# Side-chain changes in a minibinder against a Vibrio adhesin

Our target is an adhesin from Vibrio.

Target sequence: MLFYREVTMKYALLVTALIGFPALSSTTLTISCAEYGSDRYTYGATVTDTLLTYNENHNGNVTKGTSKVISIEQKPNYLRFITEEKGYNSVSKNVYELKDKVLTMNTVSTQGGEVIFSGGGQMSNACVVF

Starting minibinder sequence: MTFNEIQNVLRKYLPPGTKLFPAGRDKYVAQAKYKKKEYNIILEDIDDETWRLTLSVKNEKGEEAEEEVDIPKDDKEKAIEVIEDFRERAEEL

The structures and binding outcomes I describe are all computed, and none has been checked by experiment.

## R25->E and Q31->P

Looking at R25->E and Q31->P together, the predicted binding verdict is favorable. In a binder loop, R25 only brushes the target's S38, and the glutamate that replaces it has no lasting partner. On the binder's second strand, position 31 grazes the target's S118, G119 and G120 as either glutamine or proline.

So the contacts don't explain the gain, and we can't assign it to either change. Both carry forward, and this candidate becomes the parent, the design we build on and compare against.

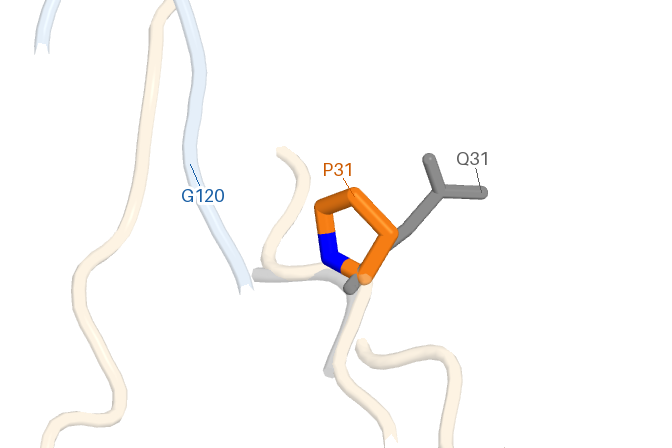
The binder's Q31->P change near the target's G120, with the old side chain in gray, the new one in orange and the target in blue. Dashes in these pictures mark polar contacts in a single prediction; the text goes by what most predictions agree on, which may be fewer bonds.

## Y28->G and K33->M

I'd call Y28->G with K33->M a predicted loser for binding the target. Both sit on the binder's second strand. Y28 rests against the target's D39, and glycine, having no side chain, gives up that contact. Position 33 keeps its hydrogen bond to the target's S118, which runs between backbones and needs no particular side chain.

The binder's P22 picks up a contact with the target's M123, evidently without making up the difference. I suspect the missing ring, or a strand loosened by glycine, but the methionine could contribute too. We keep the parent.

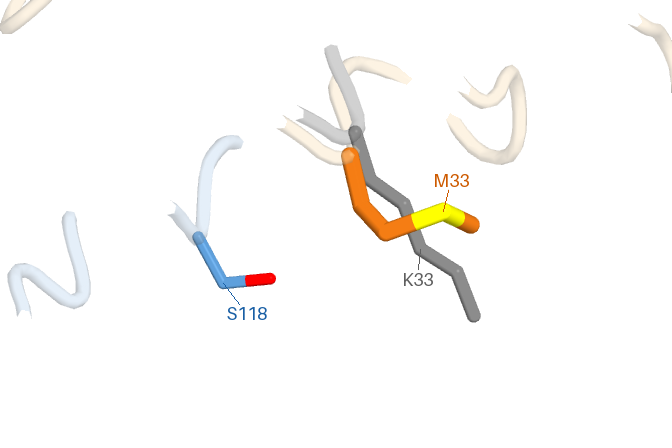
The binder's K33->M change beside the target's S118.

## F21->R

With F21->R applied, binding to the target is predicted to be greatly reduced. F21, on the binder's first strand, lies across the target's G120, G121, Q122 and M123. Glycines leave a strand's backbone exposed, offering a surface on which a flat ring can settle.

Arginine brings a flexible chain and a charge to that surface, plausibly a poor match. This candidate can't be placed reliably on the target, so I have no new contacts to describe, and the parent stays.

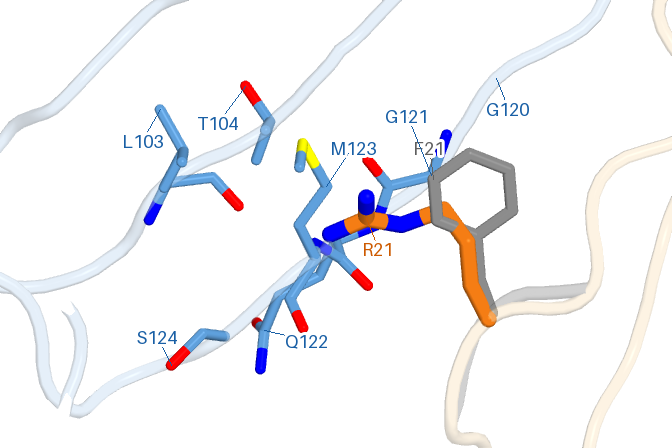
The binder's F21->R change, laid onto the parent's pose, with the target's L103, T104 and G120 through S124.

## F21->Y

Looking at F21->Y, the computed verdict is strongly unfavorable. Notice how small the change is: we keep the ring that covers the target's G120 through M123 and add only a hydroxyl. Yet the binder no longer has a convincing bound arrangement.

My inference is that the site has little room for that polar tip, or no partner to repay stripping water from it. Being aromatic is apparently not enough, and we keep phenylalanine.

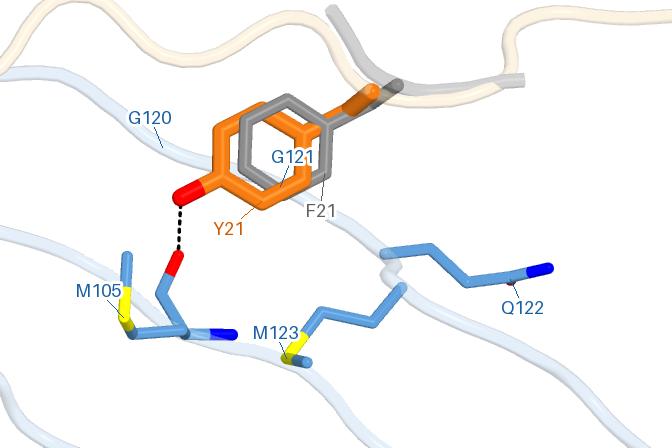
The binder's F21->Y change with the target's M105 and G120 through M123.

## P22->W

I'd expect P22->W to be a heavy loser for binding the target. One step along the binder's first strand, the compact P22 sits against the target's Y36. Tryptophan is much larger, and it also releases the restraint that proline puts on the backbone.

Either effect could disturb the fit, though the modeled complex is too uncertain to tell us which. Proline stays.

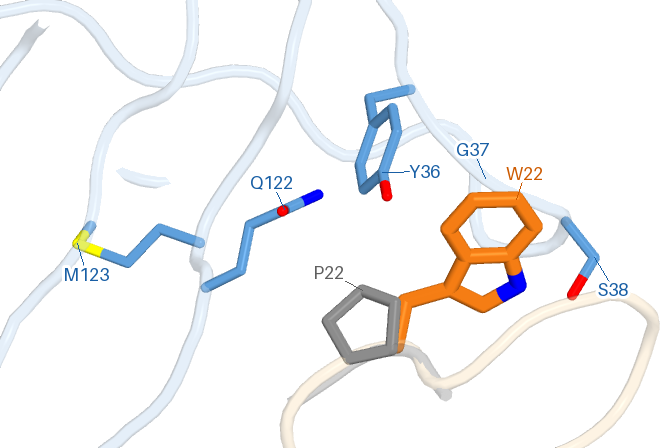
The binder's P22->W change, overlaid on the parent's pose, with the target's Y36, G37, S38, Q122 and M123.

## Y34->M

With Y34->M applied, predicted binding is roughly maintained. On the binder's second strand, Y34 leans on the target's hydrophobic I116 and F117. Methionine only skims I116, and the neighboring binder residue, K35, loses its backbone hydrogen bond to that same isoleucine.

You might expect those losses to cost something, and the contacts don't show why they are tolerated. Perhaps a nonpolar chain is still acceptable beside this patch. With no gain, the change isn't carried forward.

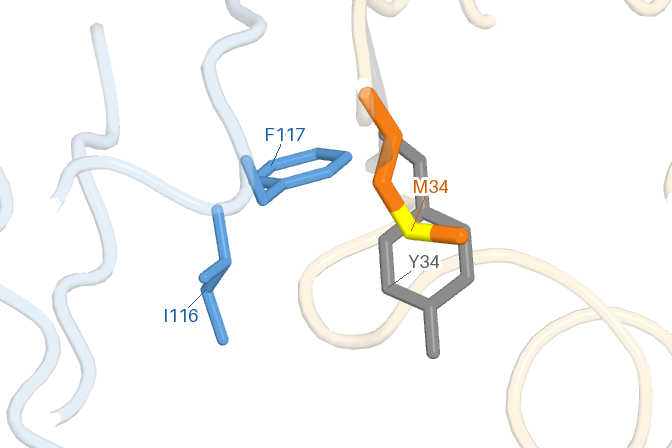
The binder's Y34->M change next to the target's I116 and F117.

## F21->H and K33->Y

For F21->H with K33->Y, the modeled verdict is strongly unfavorable. In the parent, F21 covers the target's G120 through M123, while K33 pairs through its backbone with the target's S118. After the changes, we can't say with confidence where the binder sits.

Histidine is smaller and more polar than phenylalanine, and the single changes at position 21 make it my main suspect. The tyrosine is never tested alone, however. We keep neither.

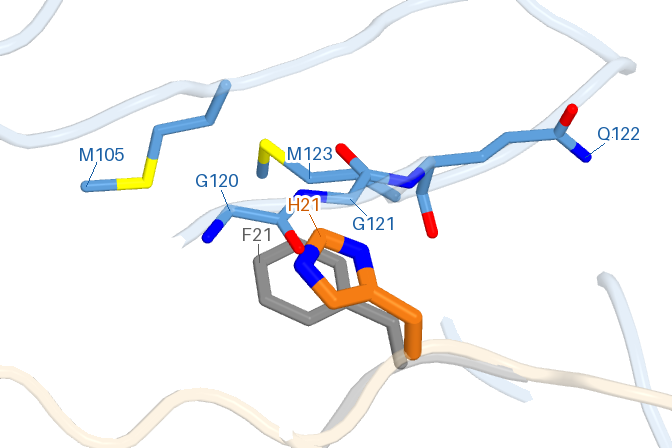
The binder's F21->H change, placed on the parent's pose, with the target's M105 and G120 through M123.

## G17->K

I'd call G17->K a predicted winner for binding the target. This glycine, in a binder loop, hardly reaches the target's F117. Lysine lies against both F117 and T107 on the target and forms a salt bridge with its E85. Nearby, the binder's K19 gains contact with the target's M123.

Think of lysine as a hydrocarbon stem with a charged tip. The stem can cover a nonpolar surface while the tip meets an acid, and both may help here. This candidate is our new parent.

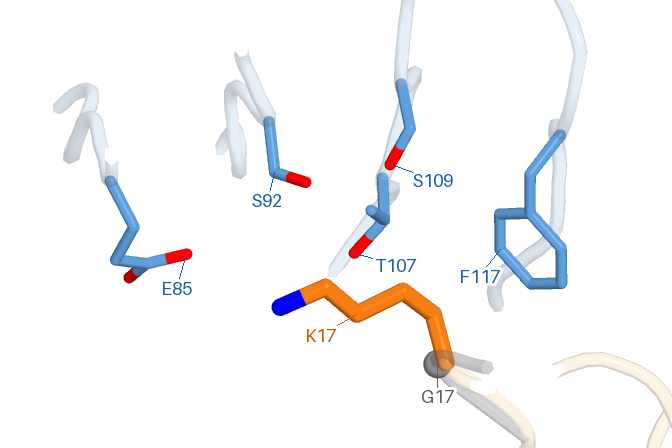
The binder's G17->K change among the target's E85, S92, T107, S109 and F117.

## K19->V

With K19->V applied, binding is expected to fall sharply. The binder's K19, another loop lysine, makes a salt bridge with the target's E56 and nestles against its M105 and M123. The valine candidate has no trustworthy placement on the target.

Valine is hydrophobic, but it is short and uncharged, so it probably lacks the reach for those methionines and has nothing to offer the glutamate. We keep lysine.

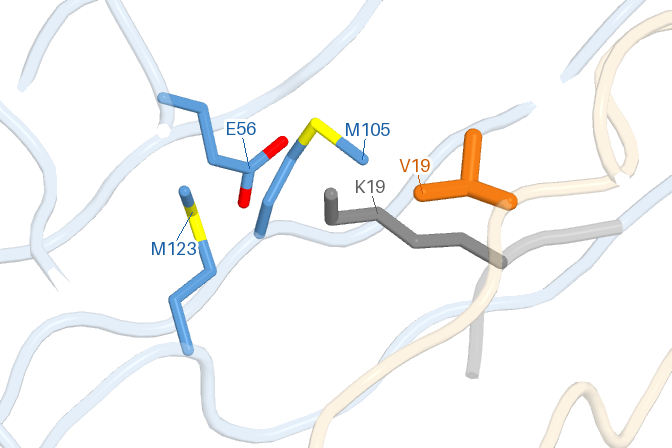
The binder's K19->V change with the target's E56, M105 and M123.

## Y34->H

Looking at Y34->H, the predicted verdict is strongly unfavorable. The binder trades tyrosine's packing against the target's I116 and F117 for a hydrogen bond from histidine to the backbone of I116.

Remember that methionine also gives up most of that packing and comes out about even, so lost packing alone can't be the explanation. A reading that fits both is that this hydrophobic patch accepts a largely nonpolar neighbor more readily than a small polar ring. The parent stands.

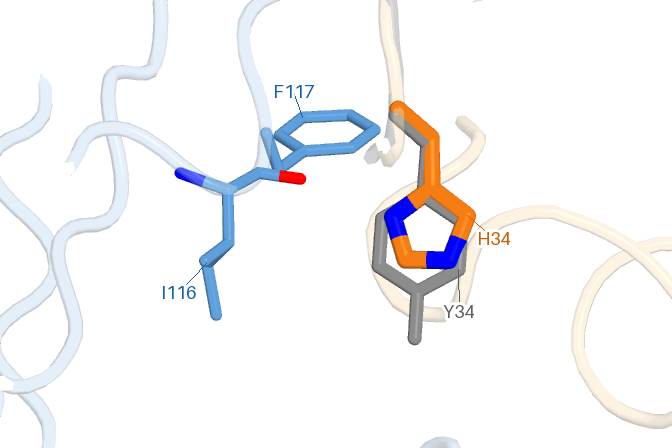
The binder's Y34->H change beside the target's I116 and F117.

## K19->Q and K33->R

I'd call K19->Q with K33->R a loser by a wide predicted margin. Glutamine makes only glancing contact with the target's E56 and M105, so lysine's salt bridge and close packing are gone. Arginine at binder position 33 preserves the backbone bond to the target's S118.

Elsewhere, the binder's P22 meets the target's Y41, and the binder's Y28 leaves the target's D39. Given the valine result, losing K19 is the likeliest cause, though this pair doesn't isolate it. Neither change is kept.

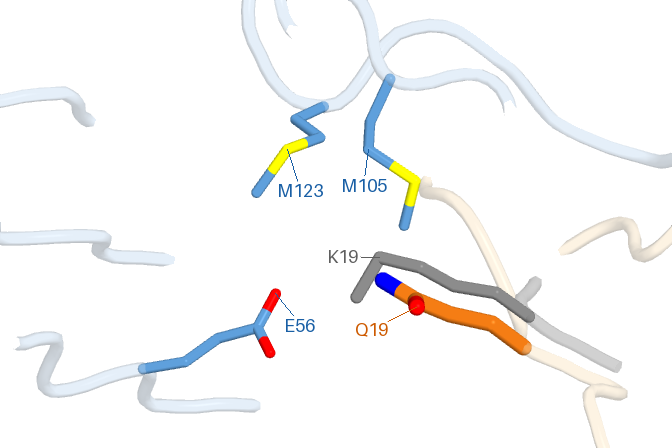
The binder's K19->Q change near the target's E56, M105 and M123.

## K19->L and K35->R

With K19->L and K35->R applied, computed binding is greatly reduced. Leucine can't pair with the target's E56, loses its M123 and only grazes its M105. In the loop after the binder's second strand, R35 keeps the backbone bond to the target's I116 and adds a hydrogen bond to its Q111.

That addition doesn't rescue the candidate, and the parent stays. We can't separate these changes, but valine, glutamine and leucine together suggest that position 19 needs length and a positive charge.

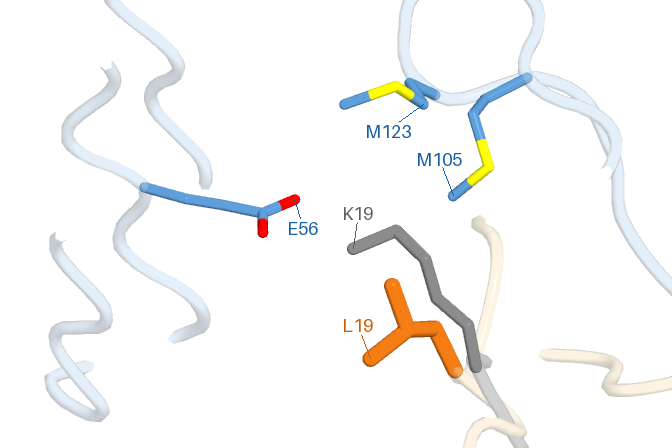
The binder's K19->L change alongside the target's E56, M105 and M123.

## F21->R

Looking at F21->R, now on the parent that carries K17, the predicted verdict is again strongly unfavorable. Here the binder's phenylalanine contacts the target's M105 as well as G120 through M123, and arginine leaves the bound position uncertain.

The extra contacts from the binder's K17 apparently can't compensate for losing the ring. F21 remains.

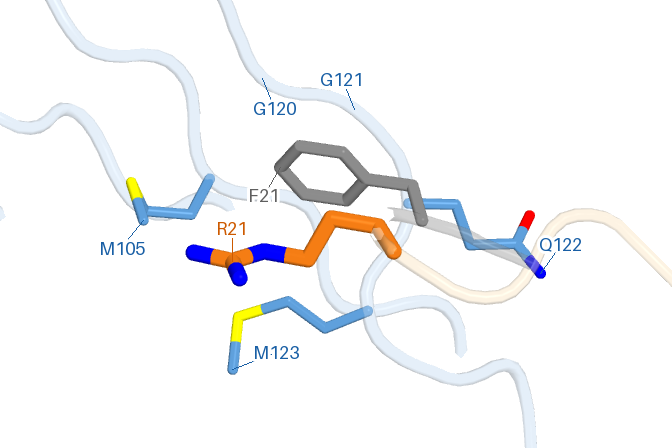
The binder's F21->R change with the target's M105 and G120 through M123.

## F3->Q

I'd expect F3->Q to be a big loser for binding the target. We're now on the binder's first helix, where F3 presses against the target's H58. Glutamine just brushes the target's H58 and D39, and the binder's T2 loses contact with the target's N61.

A broad ring probably seats this end of the binder better than a flexible polar chain does. We stay with the parent.

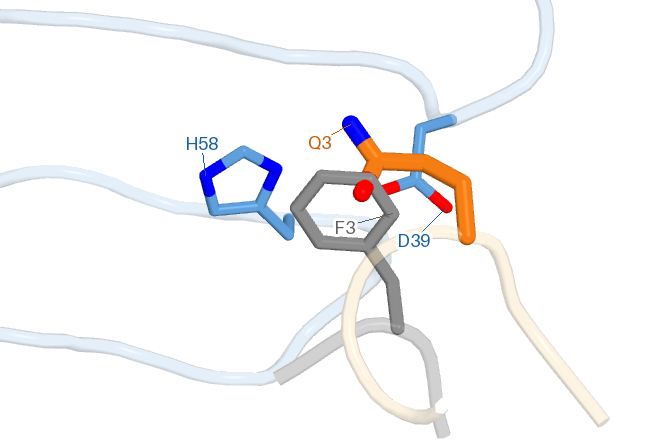
The binder's F3->Q change near the target's D39 and H58.

## P15->I

With P15->I applied, binding is predicted to be greatly enhanced. In this binder loop, both proline and isoleucine sit against the target's F117. What shifts is the binder's K17, which gives up its salt bridge to the target's E85 and its contact with T107, and hydrogen-bonds to the target's S92 instead.

Isoleucine may fit the ring better, or removing proline may let the loop settle differently; the contacts alone don't explain so large a gain. Notice that the E85 salt bridge appears dispensable. This candidate becomes the parent.

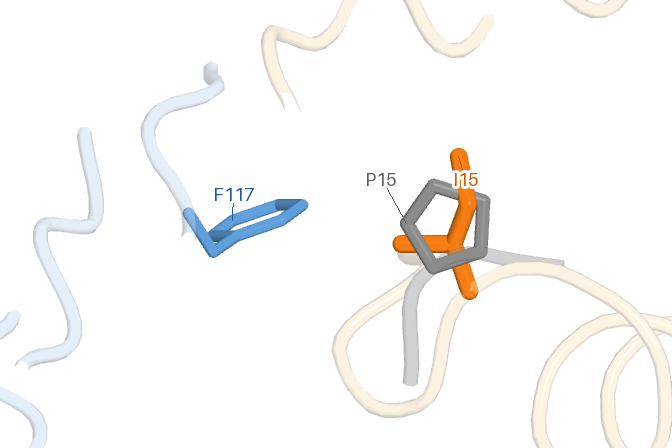
The binder's P15->I change beside the target's F117.

## L20->H and D26->E

For L20->H with D26->E, the modeled verdict is strongly unfavorable. Both are binder loop positions. L20 has only a light contact with the target's H58, while D26 forms a salt bridge with the target's R40. The candidate yields no dependable complex.

Glutamate keeps the charge but may misplace it, and histidine may disturb packing within the binder itself. I can't distinguish these possibilities, and neither change carries forward.

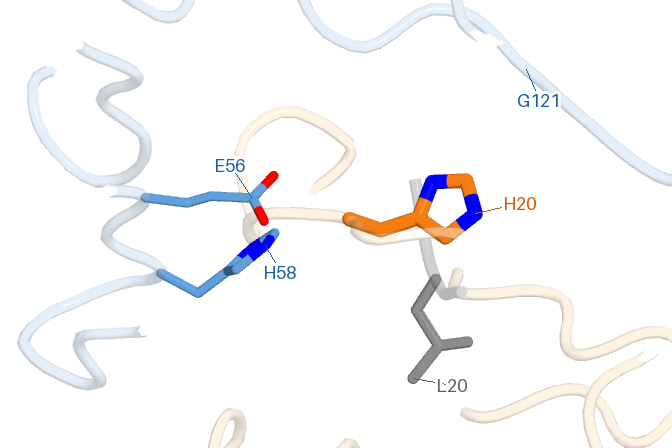
The binder's L20->H change, superimposed on the parent's pose, with the target's E56, H58 and G121.

## R25->E, Q31->P, G17->K and P15->I together

The best design of the series carries these four changes. It has a confidently modeled interface and is predicted to bind far better than the starting design.

Final minibinder sequence: MTFNEIQNVLRKYLIPKTKLFPAGEDKYVAPAKYKKKEYNIILEDIDDETWRLTLSVKNEKGEEAEEEVDIPKDDKEKAIEVIEDFRERAEEL

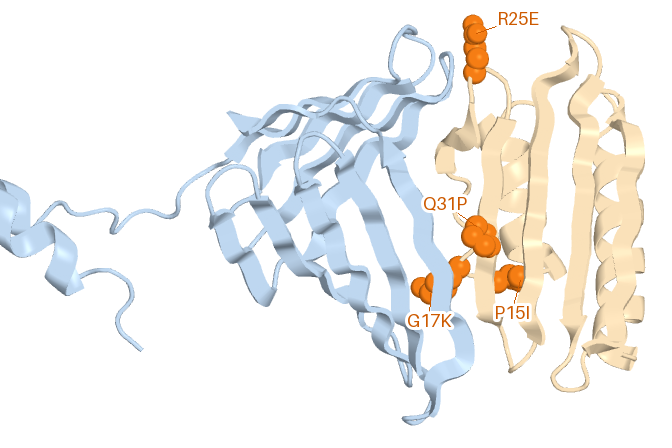
The whole final complex, with the target in pale blue, the binder in pale orange and the side chains that differ from the start as orange spheres.

So what does this target want from a binder? The predictions favor phenylalanine at binder position 21, lying over the target's M105 and G120 through M123, and lysine at 19, reaching past M105 to the target's E56. Around the target's F117, they favor nonpolar surface from the binder: isoleucine at 15, the stem of lysine at 17, and tyrosine at 34, where methionine is tolerated.

The favored design also keeps backbone hydrogen bonds from its K33 and K35 to the target's S118 and I116, respectively. Its F3, compact P22 and Y28 gather around the target's H58. Its N4 hydrogen-bonds to the target's V62 and T63, and its D26 pairs with the target's R40, although no candidate isolates the value of N4, D26 or Y28.

As for what to avoid in the binder, the predictions argue against a charge or even a hydroxyl at 21, a shorter neutral chain at 19, tryptophan's bulk at 22, and polar replacements such as glutamine at 3 or histidine at 34.